A nanobody against an antitoxin SocA-like Panacea domain protein

The starting design was a 113-residue nanobody modeled against an antitoxin SocA-like Panacea domain-containing protein from unclassified Betaproteobacteria. Every complex described here was computed, and every outcome is a prediction from those models rather than a measurement.

Target sequence: MPSHFEFEPEKALAVAAYLADRTGETMYTILKMIYVVDRLHLERYGRPVTGDDFIAMEQGACPSKIYDSMKALRGEHKKNWLPESERFLKVDPETFDVDVFDMPSLDVLSESDIECLDAVISALKRKGRWHIRRLAHDSAWKATDRNKPMDLITIAESLNDGAMVAKHLQERFQ

Starting nanobody: QVQLQESGGGLVQPGGSLRLSCAASGTAVRIDLMGWYRQAPGKERELVASIASEDEITYAESVEGRFTISRDNVKNTLYLQMNSLKPEDTAMYYCRDILDRSWGQGTQVTVSS

Backbone model:
């Protein structure tokens, strides 16, 4: 059994648009927020929101498929994993800001998904980009070689009630 | 707050080289995502090169193969090695911490015979 969740492309698009619309941040801040959202939802509800894989980059934990998609939206030759995202989002090639010029459907986002998104937006607005960056340099990131995949069980072990979440994931994927 | 100080600009002949430096300082400095930008007289500021990691570097098409961005995380210093300089490279060069959205004051590069 694989030890990770499946990537949810429609949720990932909705998440990216939701965060960009409400924050106006660069792609790099939004990527850190997505990690923190997925981690928070895993902590609270036993699953991520987007289901992306995370890479331990110098700049913090990074969702890999969404990162490639943001680079594609910026004009780089990368796979875009976000369905029809060019209809809704642009990444400014000079500033790296994520601009939302139309909102995709948010119907795929559950109440718990939105709860976690709003919590992370609030953390950004109250404590700043430094706080989000620090959250993305967590113990799971520190335990992973730079530019290598972060292990889902290790991420779970870094959480409040992490032993219980890790046991749940192990039972789910055995 | 990140503070950025560029140095290393100057007057150089076409075909010459310069190395720009950007020293970063502040209470919580990390040079995670950095960029060099330039602004020529009468033009808008443009991205020249950015670095997120040693494997995640981008260059403007006009400088690719001639310029090399690098950083030293011990010294908190960003570099731009500029080779095979052309008159069209003449500009004020700026260092930027992209995550913090902060800018340096700039250093002038003039390529003239």
């Amino acid at each position: 059994m694989p030890s990770h969740f499946e990537f949810e492309p429609e949720k990932a698009l909705a998440v990216a648009a939701y965060l960009a619309d409400r924050t106006g941040e660069t792609m790099y801040t939004i990527l850190k927020m997505i990690y923190v959202v997925d981690r928070l939802h895993l902590e609270r509800y036993g699953r991520p929101v987007t289901g992306d894989d995370f890479i331990a980059m110098e700049q913090g934990a990074c969702p890999s498929k969404i990162y490639d998609s943001m680079k594609a939206l910026r004009g780089e030759h990368k796979k875009n994993w976000l369905p029809e995202s060019e209809r809704f989002l642009k990444v400014d090639p000079e500033t790296f800001d994520v601009d939302v010029f139309d909102m995709p459907s948010l119907d795929v986002l559950s109440e718990s998904d939105i709860e976690c998104l709003d919590a992370v937006i609030s953390a950004l607005k109250r404590k700043g980009r430094w706080h989000i960056r620090r959250l993305a340099h967590d113990s799971a990131w520190k335990a992973t070689d730079r530019n290598k995949p972060m292990d889902l069980i290790t991420i779970a072990e870094s959480l409040n009630d992490g032993a219980m979440v890790a046991k749940h994931l192990q039972e789910r994927f055995q | 707050q990140v503070q950025l100080q560029e140095s290393g600009g100057g007057l150089v002949q076409p075909g010459g080289s310069l190395r720009l430096s950007c020293a970063a300082s502040g209470t919580a400095v990390r040079i995670d995502l950095m960029g060099w930008y330039r602004q020529a007289p009468g033009k808008e500021r443009e991205l020249v090169a950015s670095i997120a990691s040693e494997d995640e570097i981008t260059y403007a098409e006009s400088v690719e193969g001639r310029f090399t961005i690098s950083r030293d995380n011990v010294k908190n210093t960003l570099y731009l090695q500029m080779n095979s300089l052309k008159p069209e490279d003449t500009a004020m060069y700026y260092c930027r911490d992209i995550l913090d959205r902060s800018w340096g004051q700039g250093t002038q590069v003039t390529v003239s015979s």

Residues are numbered sequentially along each chain, not by an antibody scheme. The binder's CDR1 lay against target Tyr28, Gln59, Trp130 and Arg133, while CDR2 reached target Tyr67 and Lys71. CDR3 rested on target Tyr28 and Phe96 and formed a salt bridge with Asp97, and the framework hydrogen-bonded to target Glu94. Each round applied one or two swaps to the running best.

1. Ala52Asp replaced a CDR2 alanine that only grazed target Tyr28, Glu58, Gln59 and Tyr67. The swap was predicted to improve binding and was carried forward. The aspartate hydrogen-bonded to both tyrosines and leaned on Tyr28, while binder Glu54 gained contacts with target Met57 and Glu58. A carboxylate probably suited the site because it can accept bonds from tyrosine hydroxyls, which a methyl group cannot.

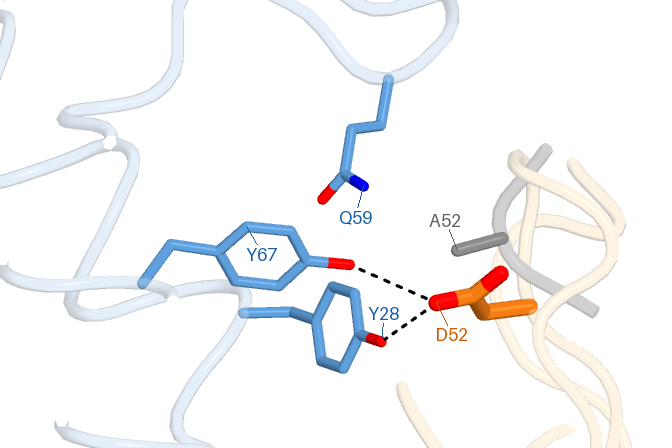
Ala52Asp beside target Tyr28, Gln59 and Tyr67, with the old side chain gray, the new one orange and target residues blue. The close-ups each come from a single predicted structure, whose polar contacts are dashed; the text counts only contacts that most of the models share.

2. Asp32Gln altered a CDR1 residue that lay against target Arg133 in a salt bridge. It was computed to be strongly unfavorable and was discarded. The glutamine instead met target Glu58 and Gln59, hydrogen-bonding to their backbone. These neutral bonds apparently could not replace the charge pair.

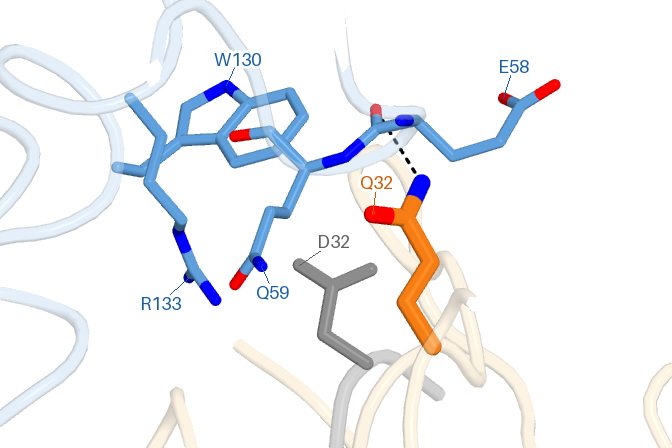
Asp32Gln with target Glu58, Gln59, Trp130 and Arg133.

3. Thr58Asn exchanged a CDR2 threonine that hydrogen-bonded to target Arg74. Binding was predicted to be impaired, so threonine stayed. The asparagine only brushed the arginine, suggesting that its amide was less well placed than the hydroxyl had been.

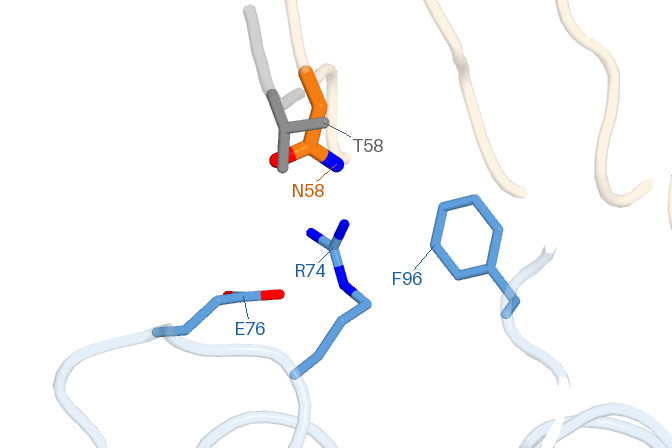
Thr58Asn near target Arg74, Glu76 and Phe96.

4. Leu33Ala/Thr58Ser shortened both the CDR1 leucine resting on target Tyr28 and Phe96 and the threonine bonded to target Arg74. The pair was predicted to destabilize the complex greatly and was dropped. Binder Ala33 retained only target Tyr28, and Ser58 had no lasting partner. The nanobody shifted, breaking the links from its Asp32 to target Arg133 and from its Asp52 to the Tyr28 hydroxyl. Lost hydrophobic bulk may have contributed, but neither swap was tested alone.

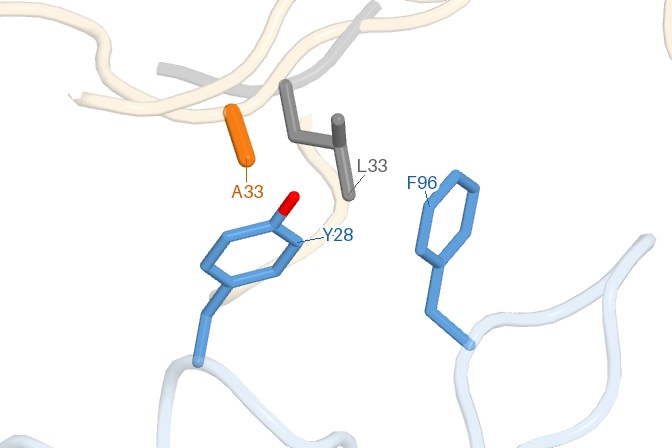
Leu33Ala with target Tyr28 and Phe96.

5. Glu54Pro changed a CDR2 glutamate that touched target Met57 and hydrogen-bonded to target Asn147 and the Glu58 backbone. The computed effect was highly unfavorable, and the running best stood. Proline made no persistent contact with the target, presumably because its ring lacks both the reach and the polar tip those interactions required.

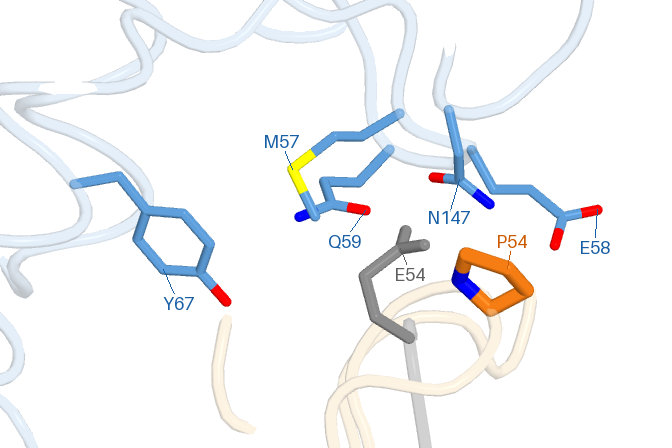
Glu54Pro among target Met57, Glu58, Gln59, Tyr67 and Asn147.

6. Ile98Tyr put an aromatic ring where a CDR3 isoleucine met target Phe96. This swap was predicted to impair binding severely and was not kept. The nanobody could no longer be placed reliably, leaving the new contacts unknown. Tyrosine may have been too large or too polar for the space.

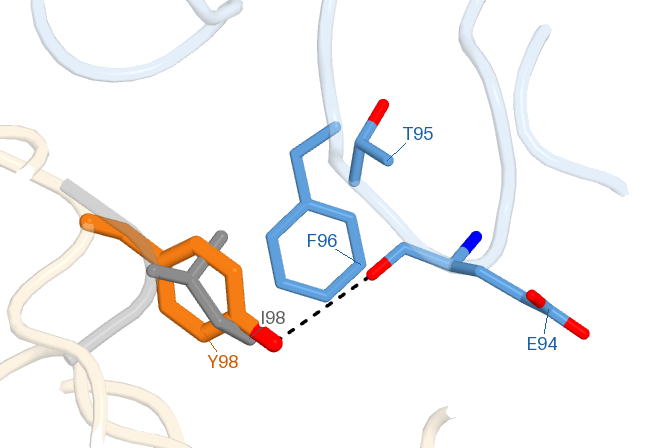
Ile98Tyr near target Glu94, Thr95 and Phe96.

7. Leu33Trp enlarged the CDR1 leucine lying against target Tyr28 and Phe96. A large destabilization of the complex was predicted, and leucine remained. No dependable binding arrangement emerged. One plausible reading is that the rigid indole could not fit beside the two target rings.

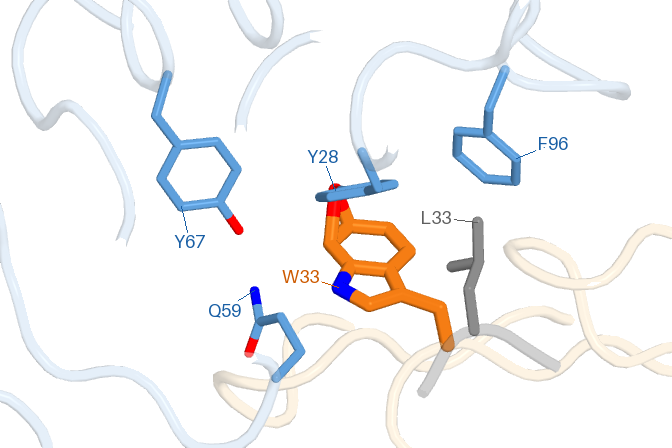
Leu33Trp with target Tyr28, Gln59, Tyr67 and Phe96.

8. Asp100Asn neutralized a CDR3 aspartate that hydrogen-bonded to target Trp130. It was computed to be very unfavorable and was set aside. The nanobody's position became uncertain, so no new contacts explain the result. Because the two side chains are nearly identical in shape, negative charge probably mattered here, close to target Arg129.

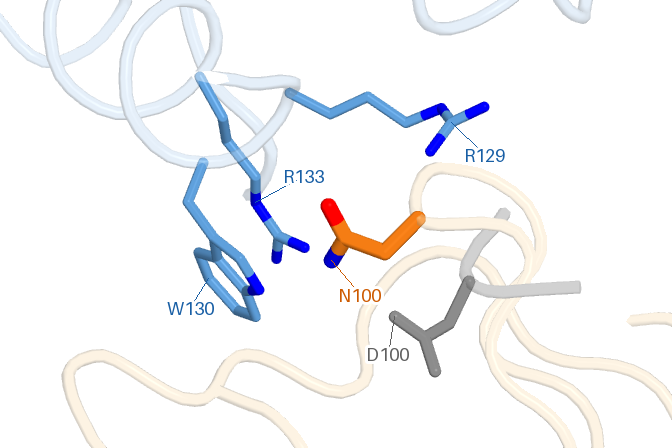
Asp100Asn beside target Arg129, Trp130 and Arg133.

9. Glu56Asp shortened a CDR2 acid that formed a salt bridge with target Lys71 and sat near the like charge of target Glu76. The swap was predicted to stabilize the complex and joined the running best. Aspartate kept both relationships, and binder Asp32 regained a contact with target Gln59. The contacts hardly explain the gain, although a shorter side chain may give up less freedom on binding.

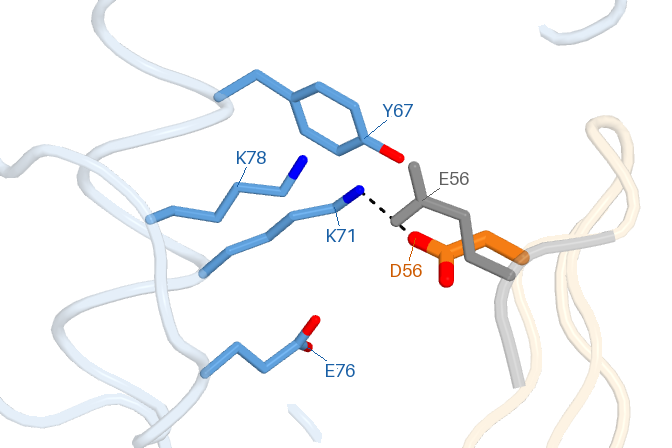
Glu56Asp with target Tyr67, Lys71, Glu76 and Lys78.

10. Ile98Ala reduced the CDR3 side chain touching target Phe96 to a methyl group. Predicted binding was sharply impaired, so isoleucine was retained. The model offered no trustworthy placement of this variant. Together with the tyrosine result, this suggested that the site called for a medium-sized hydrophobic group.

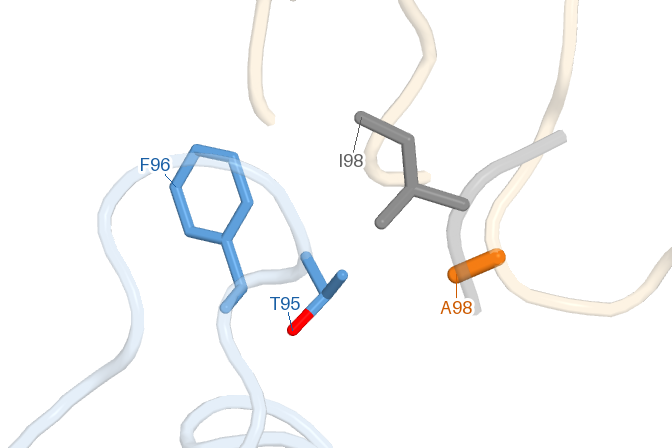
Ile98Ala laid onto the earlier design's pose, with target Thr95 and Phe96.

11. Asp56Tyr replaced the CDR2 aspartate paired with target Lys71 and close to target Glu76. It was predicted to destabilize the complex markedly and was discarded. The binding geometry was left unresolved. Losing the attraction to lysine probably cost more than was gained by relieving repulsion from glutamate.

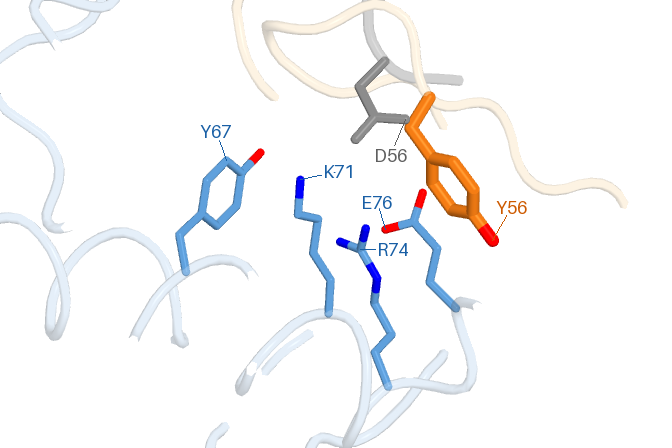
Asp56Tyr among target Tyr67, Lys71, Arg74 and Glu76.

12. Glu54Leu put a hydrocarbon in place of the CDR2 glutamate that engaged target Met57, Glu58 and Asn147. The swap was computed to be strongly unfavorable and went no further. Leucine touched Met57 and Asn147 without hydrogen bonds, and binder Asp52 lost its bond to target Tyr28. As with proline, the missing polar tip was the likely cause.

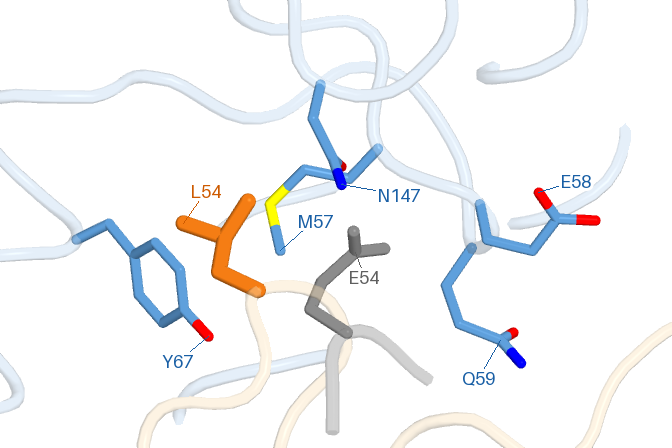
Glu54Leu with target Met57, Glu58, Gln59, Tyr67 and Asn147.

13. Asp56Met introduced a flexible, neutral chain where the CDR2 aspartate bridged to target Lys71. A severe impairment of binding was predicted, leaving the running best unchanged. The variant found no reliable position on the target. Since flexible methionine fared like bulky tyrosine, lost charge seemed a better explanation than shape.

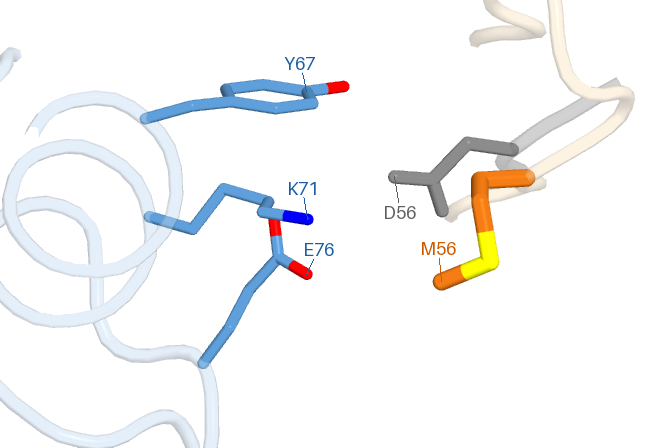
Asp56Met near target Tyr67, Lys71 and Glu76.

14. Glu54Asn/Leu99Glu changed two loops. The CDR2 glutamate contacted target Met57, Glu58 and Asn147, while the CDR3 leucine rested on target Thr26 and Tyr28 and bonded through its backbone to Arg129. The pair was computed to be favorable and became part of the running best. Binder Asn54 preserved the glutamate's contacts. Binder Glu99 kept those with target Tyr28 and Arg129, adding hydrogen bonds to the side chain and backbone of Thr29 and a salt bridge with Lys32. Binder Asp32 also paired with target Lys32, and binder Asp100 with target Arg129, although binder Asp52 lost its bond to target Tyr67. The added charge pairs offer a likely explanation, but the two swaps' contributions could not be separated.

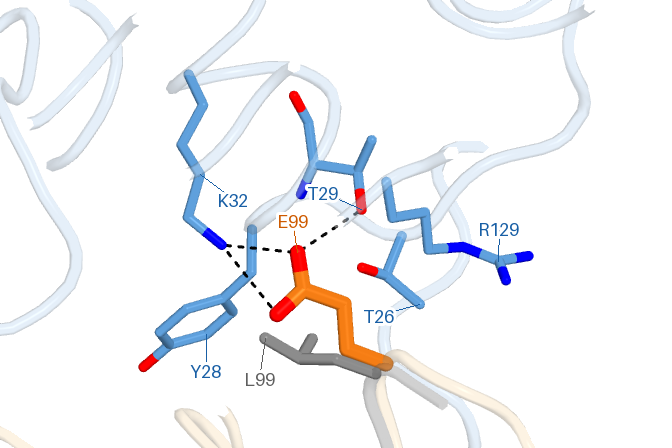
Leu99Glu with target Thr26, Tyr28, Thr29, Lys32 and Arg129.

15. Asp32Phe replaced the CDR1 aspartate that now bridged target Lys32 and Arg133 and touched Gln59. The swap was predicted to destabilize the complex greatly and was rejected. Phenylalanine lay against target Glu58, and both salt bridges were gone. Like the glutamine result, this pointed to a need for negative charge.

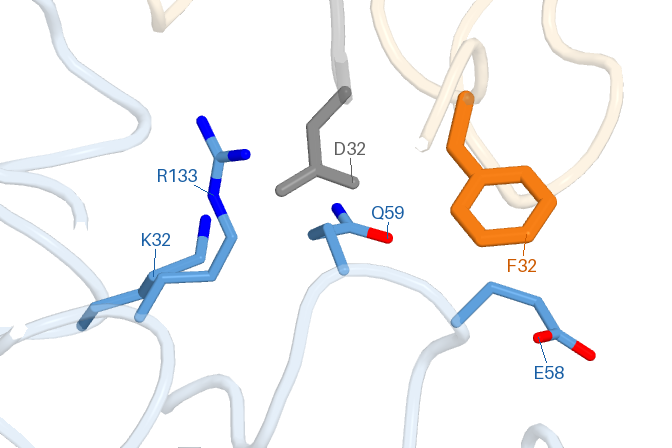
Asp32Phe beside target Lys32, Glu58, Gln59 and Arg133.

The best design overall carried Ala52Asp/Glu54Asn/Glu56Asp/Leu99Glu and was predicted to bind far better than the starting nanobody, with a confidently modeled interface.

Final nanobody: QVQLQESGGGLVQPGGSLRLSCAASGTAVRIDLMGWYRQAPGKERELVASIDSNDDITYAESVEGRFTISRDNVKNTLYLQMNSLKPEDTAMYYCRDIEDRSWGQGTQVTVSS

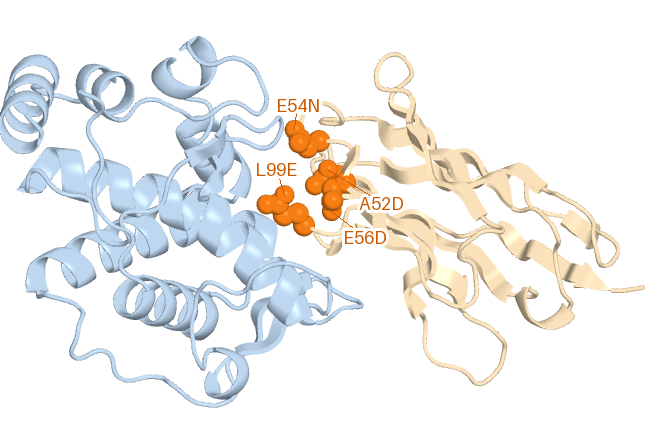
The whole final complex, with the target pale blue, the binder pale orange and the side chains that differ from the start as orange spheres.

For this target, the predictions favored acidic and polar groups around a closely fitted hydrophobic center. Binder Asp32, Asp56, Glu99 and Asp100 together met target Lys32, Lys71, Arg129 and Arg133, with aspartate preferred over glutamate at position 56. In CDR2, the models favored Asp52 as a hydrogen-bond acceptor for target Tyr28, and a polar side chain at position 54, asparagine or glutamate, to reach target Asn147 and the Glu58 backbone. Threonine was preferred to asparagine at binder position 58. At the center, medium-sized aliphatic groups suited the target's rings, with binder Leu33 on Tyr28 and Phe96 and binder Ile98 on Phe96. The predictions argued against neutralizing the binder's acids at 32, 56 or 100, making position 54 nonpolar, enlarging 33 or 98, and shrinking 98 or, less certainly, 33.